# Designing a minibinder against holo-[acyl-carrier-protein] synthase

The surface in front of us is a largely helical patch of bacterial holo-[acyl-carrier-protein] synthase, where aromatic and aliphatic side chains lie among several arginines. Our binder, a 94-residue miniprotein, covers it mainly with its fourth helix.

Here is the target: MITGIGVDIIQLRRIKNAIERWQERFISRVYTQGEINYCRRQKMEFIHFAARFAAKEATMKALGRRVGWENIEIINDERGKPSIKLSDGVRGVAMEQQAEKIFLSLSHDGAYAIAQVVTTK

And here is the starting binder: GDFDGSYDELSEIAGDGASSPVDEIYDFVREHMSPEEGEAFFQELIEFFEDSSDGNPSQDLLVILFFLEDFVEENPDASPEDINDALREILSRI

Folding the sequences together gives this model.
């Protein structure tokens, strides 16, 4: 049973400009070290940063709760499929919202990245 | 009221170094608001950070500015009151 849904869209240039302008002060506020390492290994790193920002926003919308960007980590399996990992401290909030499973889909097209998150029991 | 006084107070709270997000917020306010409206804007920020327990004002200011710049780009006719409403919404989310 679906218990939440969230969608977020962001312009890549907004994330690119923020990172270029504010560098590690912006990056460390939003992204985990694992995410930073992953994104910086990609040829088009700003697409990956933007997609993760959208995914974090979409996750919080699906949960109906603000839990902090660093507590929502996007991880990739060996084939590159993205998924959501919540920190241990946020797992209790997810259970309160009946979000036992969290599903993520990412897409991008030129200037935009979009993320959709669905939560289920 | 005293717009420069509120700037000084916020700068003290943020503990800024060589690259100051407070200076960028100041420029944003000066571009979009009168002195009286800017004073209200800065008071909202000061009160937010005085209540905050996580102690990360400098990084929070960058995220606040990120969302505010996004707002005015998408709403070019936004009034100073609209911008202050956007600030309140942004603060409720961080």

All the structures and verdicts you will meet come from computation, and none from measurement. Each round makes one or two replacements in the binder and compares the result with the reference, our best design so far.

## 1. p.Asp60Pro

We begin in helix 4, where binder Asp60 forms a salt bridge with target Arg29. Adding p.Asp60Pro should make binding much weaker. The variant has no reliable pose, so we can only infer why: proline removes the negative charge and, lacking a backbone NH, may also disturb the helix.

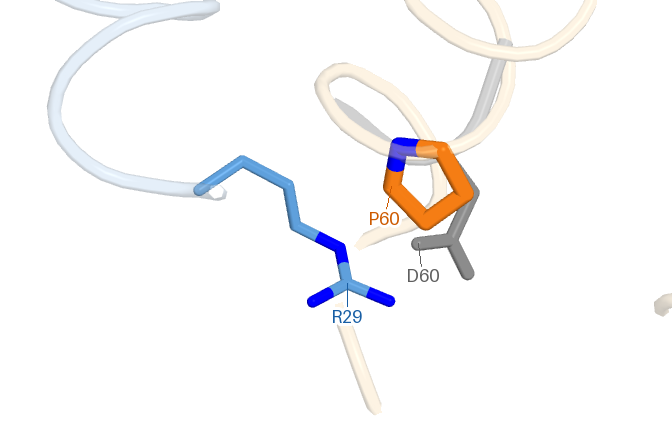
Here p.Asp60Pro is overlaid on the earlier pose near target Arg29, with the old side chain gray, the new one orange and target residues blue. The close-ups each come from a single predicted structure, whose polar contacts are dashed; the text goes by what most predictions agree on, which may be fewer bonds.

## 2. p.Asn56Ala

Binder Asn56 sits in a loop and makes no lasting contact with the target. In our calculations, p.Asn56Ala is predicted to leave binding essentially unchanged. Alanine makes no lasting contact either, so presumably little is at stake.

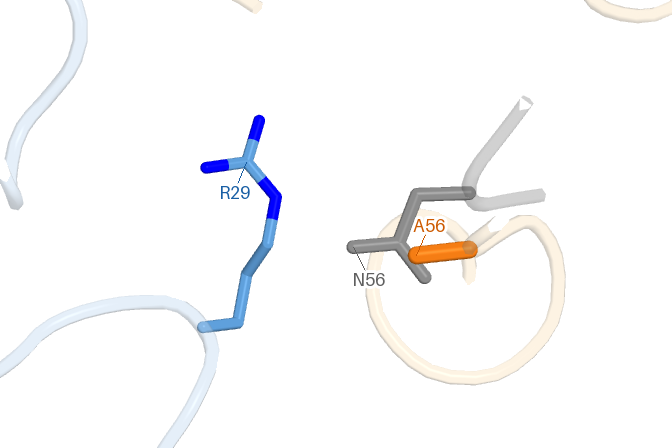
We see p.Asn56Ala, with target Arg29.

## 3. p.Asp70Trp

Back in helix 4, binder Asp70 lies against target Arg14 and pairs with its charge. The binder with p.Asp70Trp is predicted to be a far weaker hit than the reference. No dependable pose emerges; the large indole ring may be hard to accommodate here.

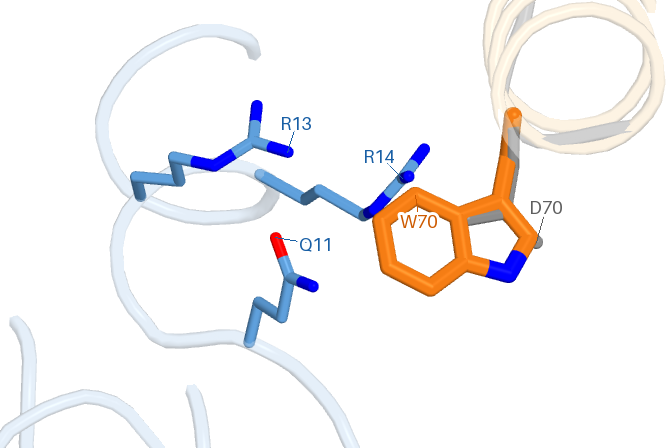
This view overlays p.Asp70Trp on the earlier pose, with target Gln11, Arg13 and Arg14.

## 4. p.Glu24Leu and p.Leu62Phe

Binder Glu24, in helix 2, forms a salt bridge with target Arg21 and both touches and hydrogen-bonds to target Trp22. Binder Leu62, in helix 4, rests on target Trp22 and Arg25. Our calculations indicate that p.Glu24Leu with p.Leu62Phe disfavors complex formation. The pose becomes uncertain. Crowding by phenylalanine is plausible, but we cannot separate the two replacements.

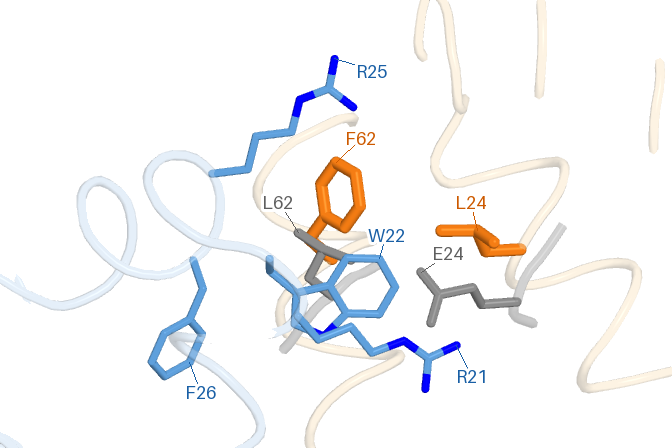
Both p.Glu24Leu and p.Leu62Phe appear with target Arg21, Trp22, Arg25 and Phe26.

## 5. p.Ile94Phe

The binder's C-terminal residue, Ile94, leans on target Trp69. Adding p.Ile94Phe should make binding tighter. Phenylalanine keeps that contact and also reaches target Arg29, probably because a broad, flat ring suits both an indole and an arginine side chain. This becomes our reference.

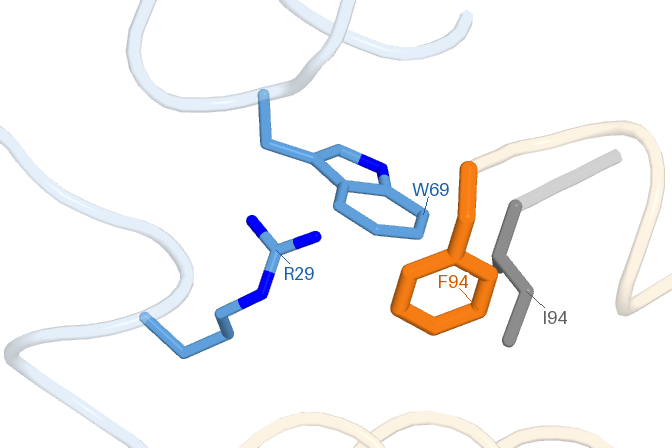
Here is p.Ile94Phe beside target Arg29 and Trp69.

## 6. p.Asp70Gln

We return to binder Asp70 and its salt bridge with target Arg14. Computationally, p.Asp70Gln is predicted to strengthen binding. Glutamine gives up the salt bridge but still lies against Arg14. Its longer, flexible side chain may fit better, and it generally favors helices more than aspartate does, though the contacts alone do not explain the gain. We carry it forward.

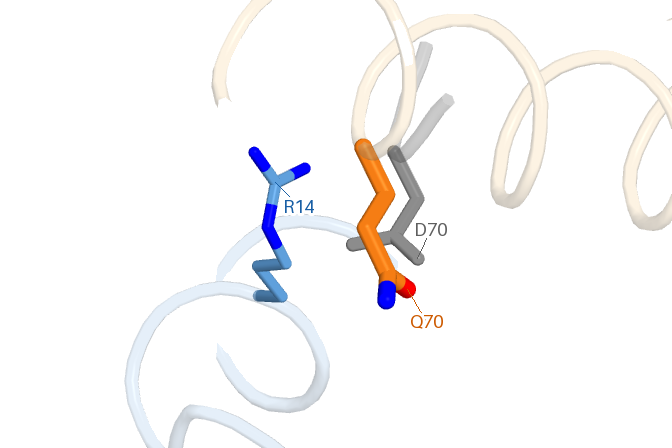
We see p.Asp70Gln next to target Arg14.

## 7. p.Pro21Glu

Binder Pro21, in helix 2, rests against target Arg25. The binder with p.Pro21Glu is predicted to be a hit comparable to the reference. Glutamate forms a salt bridge with Arg25, and binder Ser20 gains a hydrogen bond to the same arginine. Perhaps these bonds only compensate for losing proline's packing and rigidity. We keep the proline.

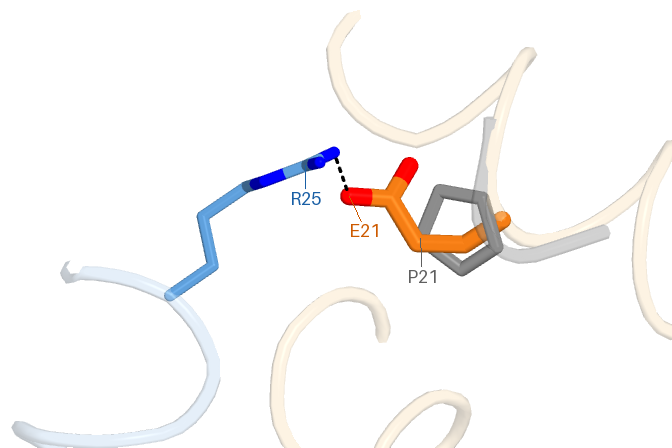
This view shows p.Pro21Glu with target Arg25.

## 8. p.Ser20Ile and p.Glu69Arg

Binder Ser20, in a loop, only grazes target Arg25, while binder Glu69, in helix 4, forms a salt bridge with target Arg21. Our calculations indicate that p.Ser20Ile with p.Glu69Arg strongly disfavors complex formation. We get no trustworthy pose. Placing a positive charge opposite Arg21 is a likely culprit, although the isoleucine may contribute.

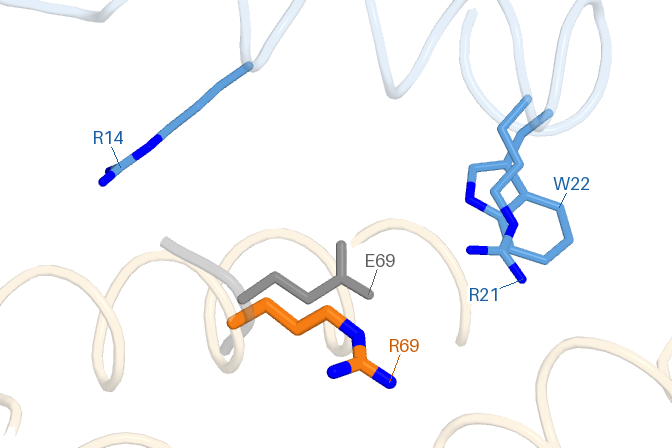
Of the pair, p.Glu69Arg is shown, with target Arg14, Arg21 and Trp22.

## 9. p.Glu69Val

Now we change only binder Glu69, the partner of target Arg21. Adding p.Glu69Val should make binding weaker. Valine touches target Trp22 instead, and the pose shifts. Binder Glu24 loses its contacts with Trp22, while binder Asp60 picks up a salt bridge with target Arg66. Together with the previous round, this suggests that an acid at position 69 helps hold the binder in place.

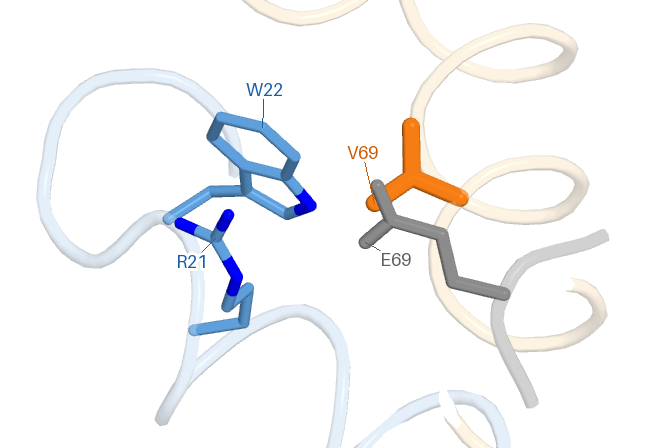
For p.Glu69Val, the old binder is overlaid on the new pose, with target Arg21 and Trp22.

## 10. p.Leu62Val and p.Glu73Asp

Both positions lie in helix 4. Binder Leu62 contacts target Trp22 and Arg25, and binder Glu73 forms salt bridges with target Arg13 and Arg14. The binder with p.Leu62Val and p.Glu73Asp is predicted to be a stronger hit than the reference.

Valine keeps leucine's partners and adds target Phe26, while aspartate retains Arg14 and lets go of Arg13. Elsewhere, binder Ser19 gains a backbone hydrogen bond to target Arg25, and target Trp22 gains contact with binder Pro21 but loses binder Phe66 and its hydrogen bond to binder Glu24. Shorter side chains may let the helix settle more comfortably, but neither replacement can take the credit alone. Both enter the reference.

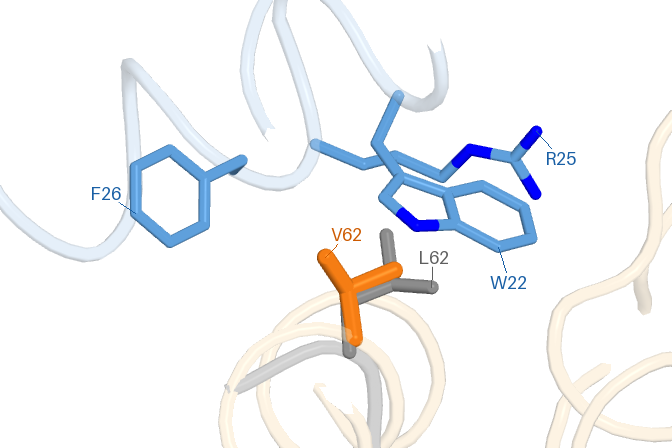
Here p.Leu62Val appears with target Trp22, Arg25 and Phe26.

## 11. p.Asp60Tyr and p.Gln70Tyr

Binder Asp60 pairs with target Arg29, and binder Gln70 lies against target Arg14. In our calculations, p.Asp60Tyr with p.Gln70Tyr is predicted to weaken binding sharply.

Tyr60 touches Arg29 without a salt bridge. Tyr70 hydrogen-bonds to target Asp8 and contacts target Ile10, Arg14 and Phe53. Meanwhile, binder Glu74 comes close to the like-charged Asp8, binder Phe67 loses Phe53, and binder Glu69 loses its bridge to target Arg21. The new contacts apparently fail to offset these costs.

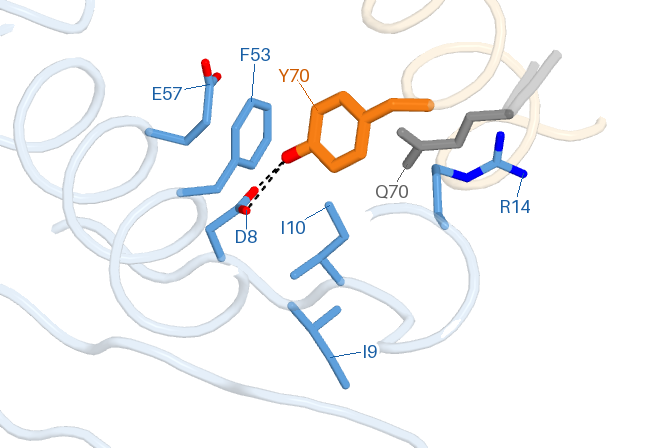
We see p.Gln70Tyr with target Asp8, Ile9, Ile10, Arg14, Phe53 and Glu57.

## 12. p.Asp60Tyr

Next we replace only binder Asp60, the partner of target Arg29. Our calculations indicate that p.Asp60Tyr strongly disfavors complex formation. Tyrosine again touches Arg29 but cannot balance its charge, and binder Ser19 loses its backbone bond to target Arg25. Proline and tyrosine both remove the acid, which points to the salt bridge as what matters. This replacement could by itself account for the previous round, leaving the effect of Tyr70 unresolved.

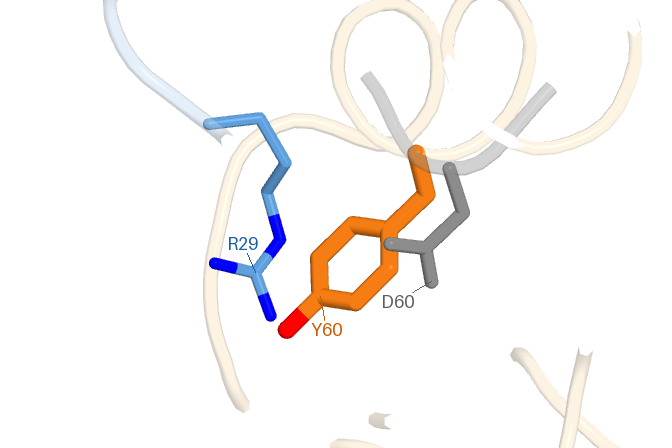
This view shows p.Asp60Tyr against target Arg29.

## 13. p.Ser19Gly and p.Gln59Lys

Binder Ser19, in a loop, makes that backbone hydrogen bond to target Arg25, and binder Gln59, in helix 4, lies against target Arg25 and Arg29. Adding p.Ser19Gly and p.Gln59Lys should make binding little different. Glycine loses the bond and merely brushes target Trp22. Lysine keeps both arginine contacts and hydrogen-bonds to target Ser28. Small gains and losses may cancel, and we take neither forward.

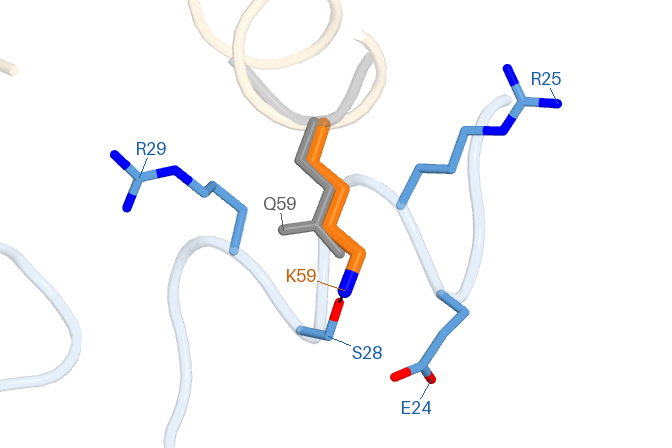
Here is p.Gln59Lys with target Glu24, Arg25, Ser28 and Arg29.

## 14. p.Glu24Asp

In the current reference, binder Glu24 forms a salt bridge with target Arg21 and touches target Trp22. Computationally, p.Glu24Asp is predicted to leave binding about the same. Aspartate keeps the bridge, rests against Arg21 and hydrogen-bonds to Trp22, so the shorter acid appears to do a similar job. The reference stands.

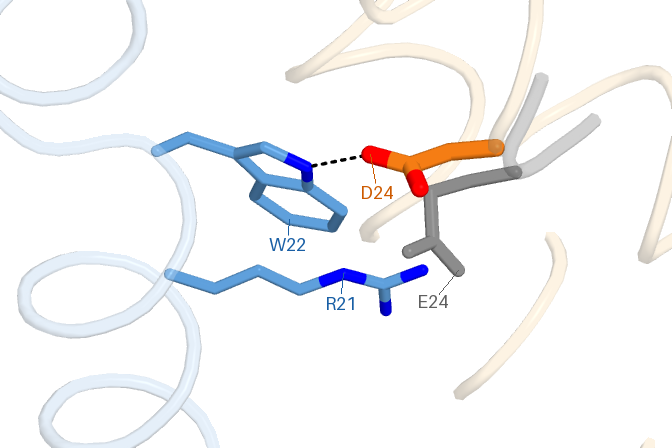
We see p.Glu24Asp beside target Arg21 and Trp22.

## 15. p.Glu24Pro

We stay with binder Glu24 and its partners, target Arg21 and Trp22. The binder with p.Glu24Pro is predicted to be a hit on a par with the reference. Proline rests against both residues without any salt bridge, suggesting that this charge is dispensable. That casts more suspicion on Phe62 in round 4, though Leu24 is never tested alone. We keep the glutamate.

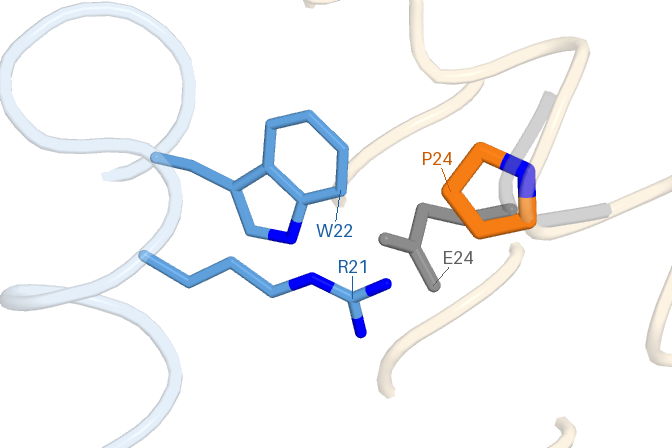
Here p.Glu24Pro appears with target Arg21 and Trp22.

## 16. p.Asp54Ser

Binder Asp54 is a loop residue with no persistent target contact. Our calculations indicate that p.Asp54Ser is roughly neutral toward complex formation. Serine also stays out of the interface, which probably explains the result, and the reference is unchanged.

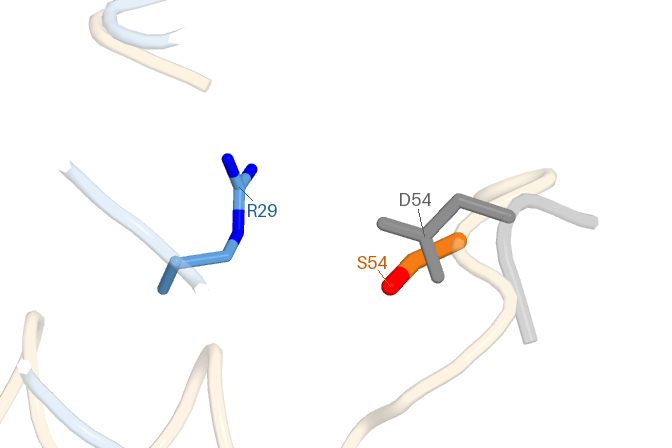
This view shows p.Asp54Ser, with target Arg29.

## What this target wants from a binder

Our best design is the one from round 10, carrying p.Leu62Val, p.Asp70Gln, p.Glu73Asp and p.Ile94Phe. It has a confidently modelled interface and is predicted to bind far better than the starting design.

Here is its sequence: GDFDGSYDELSEIAGDGASSPVDEIYDFVREHMSPEEGEAFFQELIEFFEDSSDGNPSQDLVVILFFLEQFVDENPDASPEDINDALREILSRF

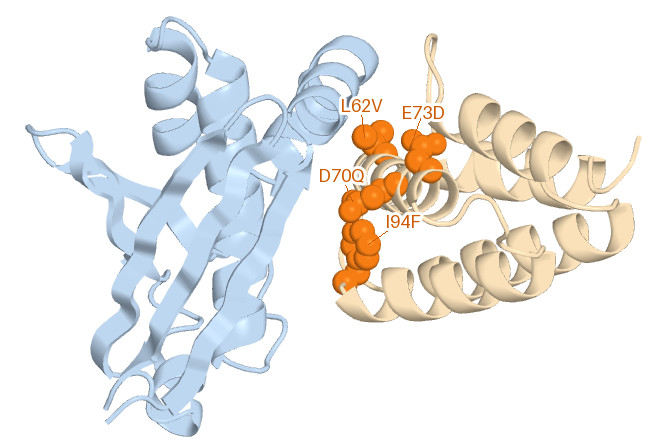
The whole final complex shows the target in pale blue and the binder in pale orange, with side chains that differ from the start as orange spheres.

The predictions favor a hydrophobic face on helix 4, edged with well-placed acids. Binder Val62, Val63, Phe66 and Phe67 together cover target Ile10, Ile15, Ala18, Trp22, Phe26, Phe53 and Trp69. Of these binder positions only 62 is varied, so the case for the others rests on their modelled contacts. At the C-terminus, an aromatic ring at binder position 94 is favored, spanning target Arg29 and Trp69.

Among the acids, the predictions most clearly favor binder Asp60 opposite target Arg29, followed by binder Glu69 opposite target Arg21. Facing target Arg14, neutral glutamine is preferred at binder position 70, and the shorter Asp73 is favored in combination with Val62. Binder positions 21, 24, 54 and 56 look more forgiving.

The predictions argue against removing the acid at 60 or 69, against tryptophan at 70 and, less certainly, against phenylalanine at 62. They also caution against treating every salt bridge as a gain: on this arginine-rich surface, the value of a charge depends on where we put it.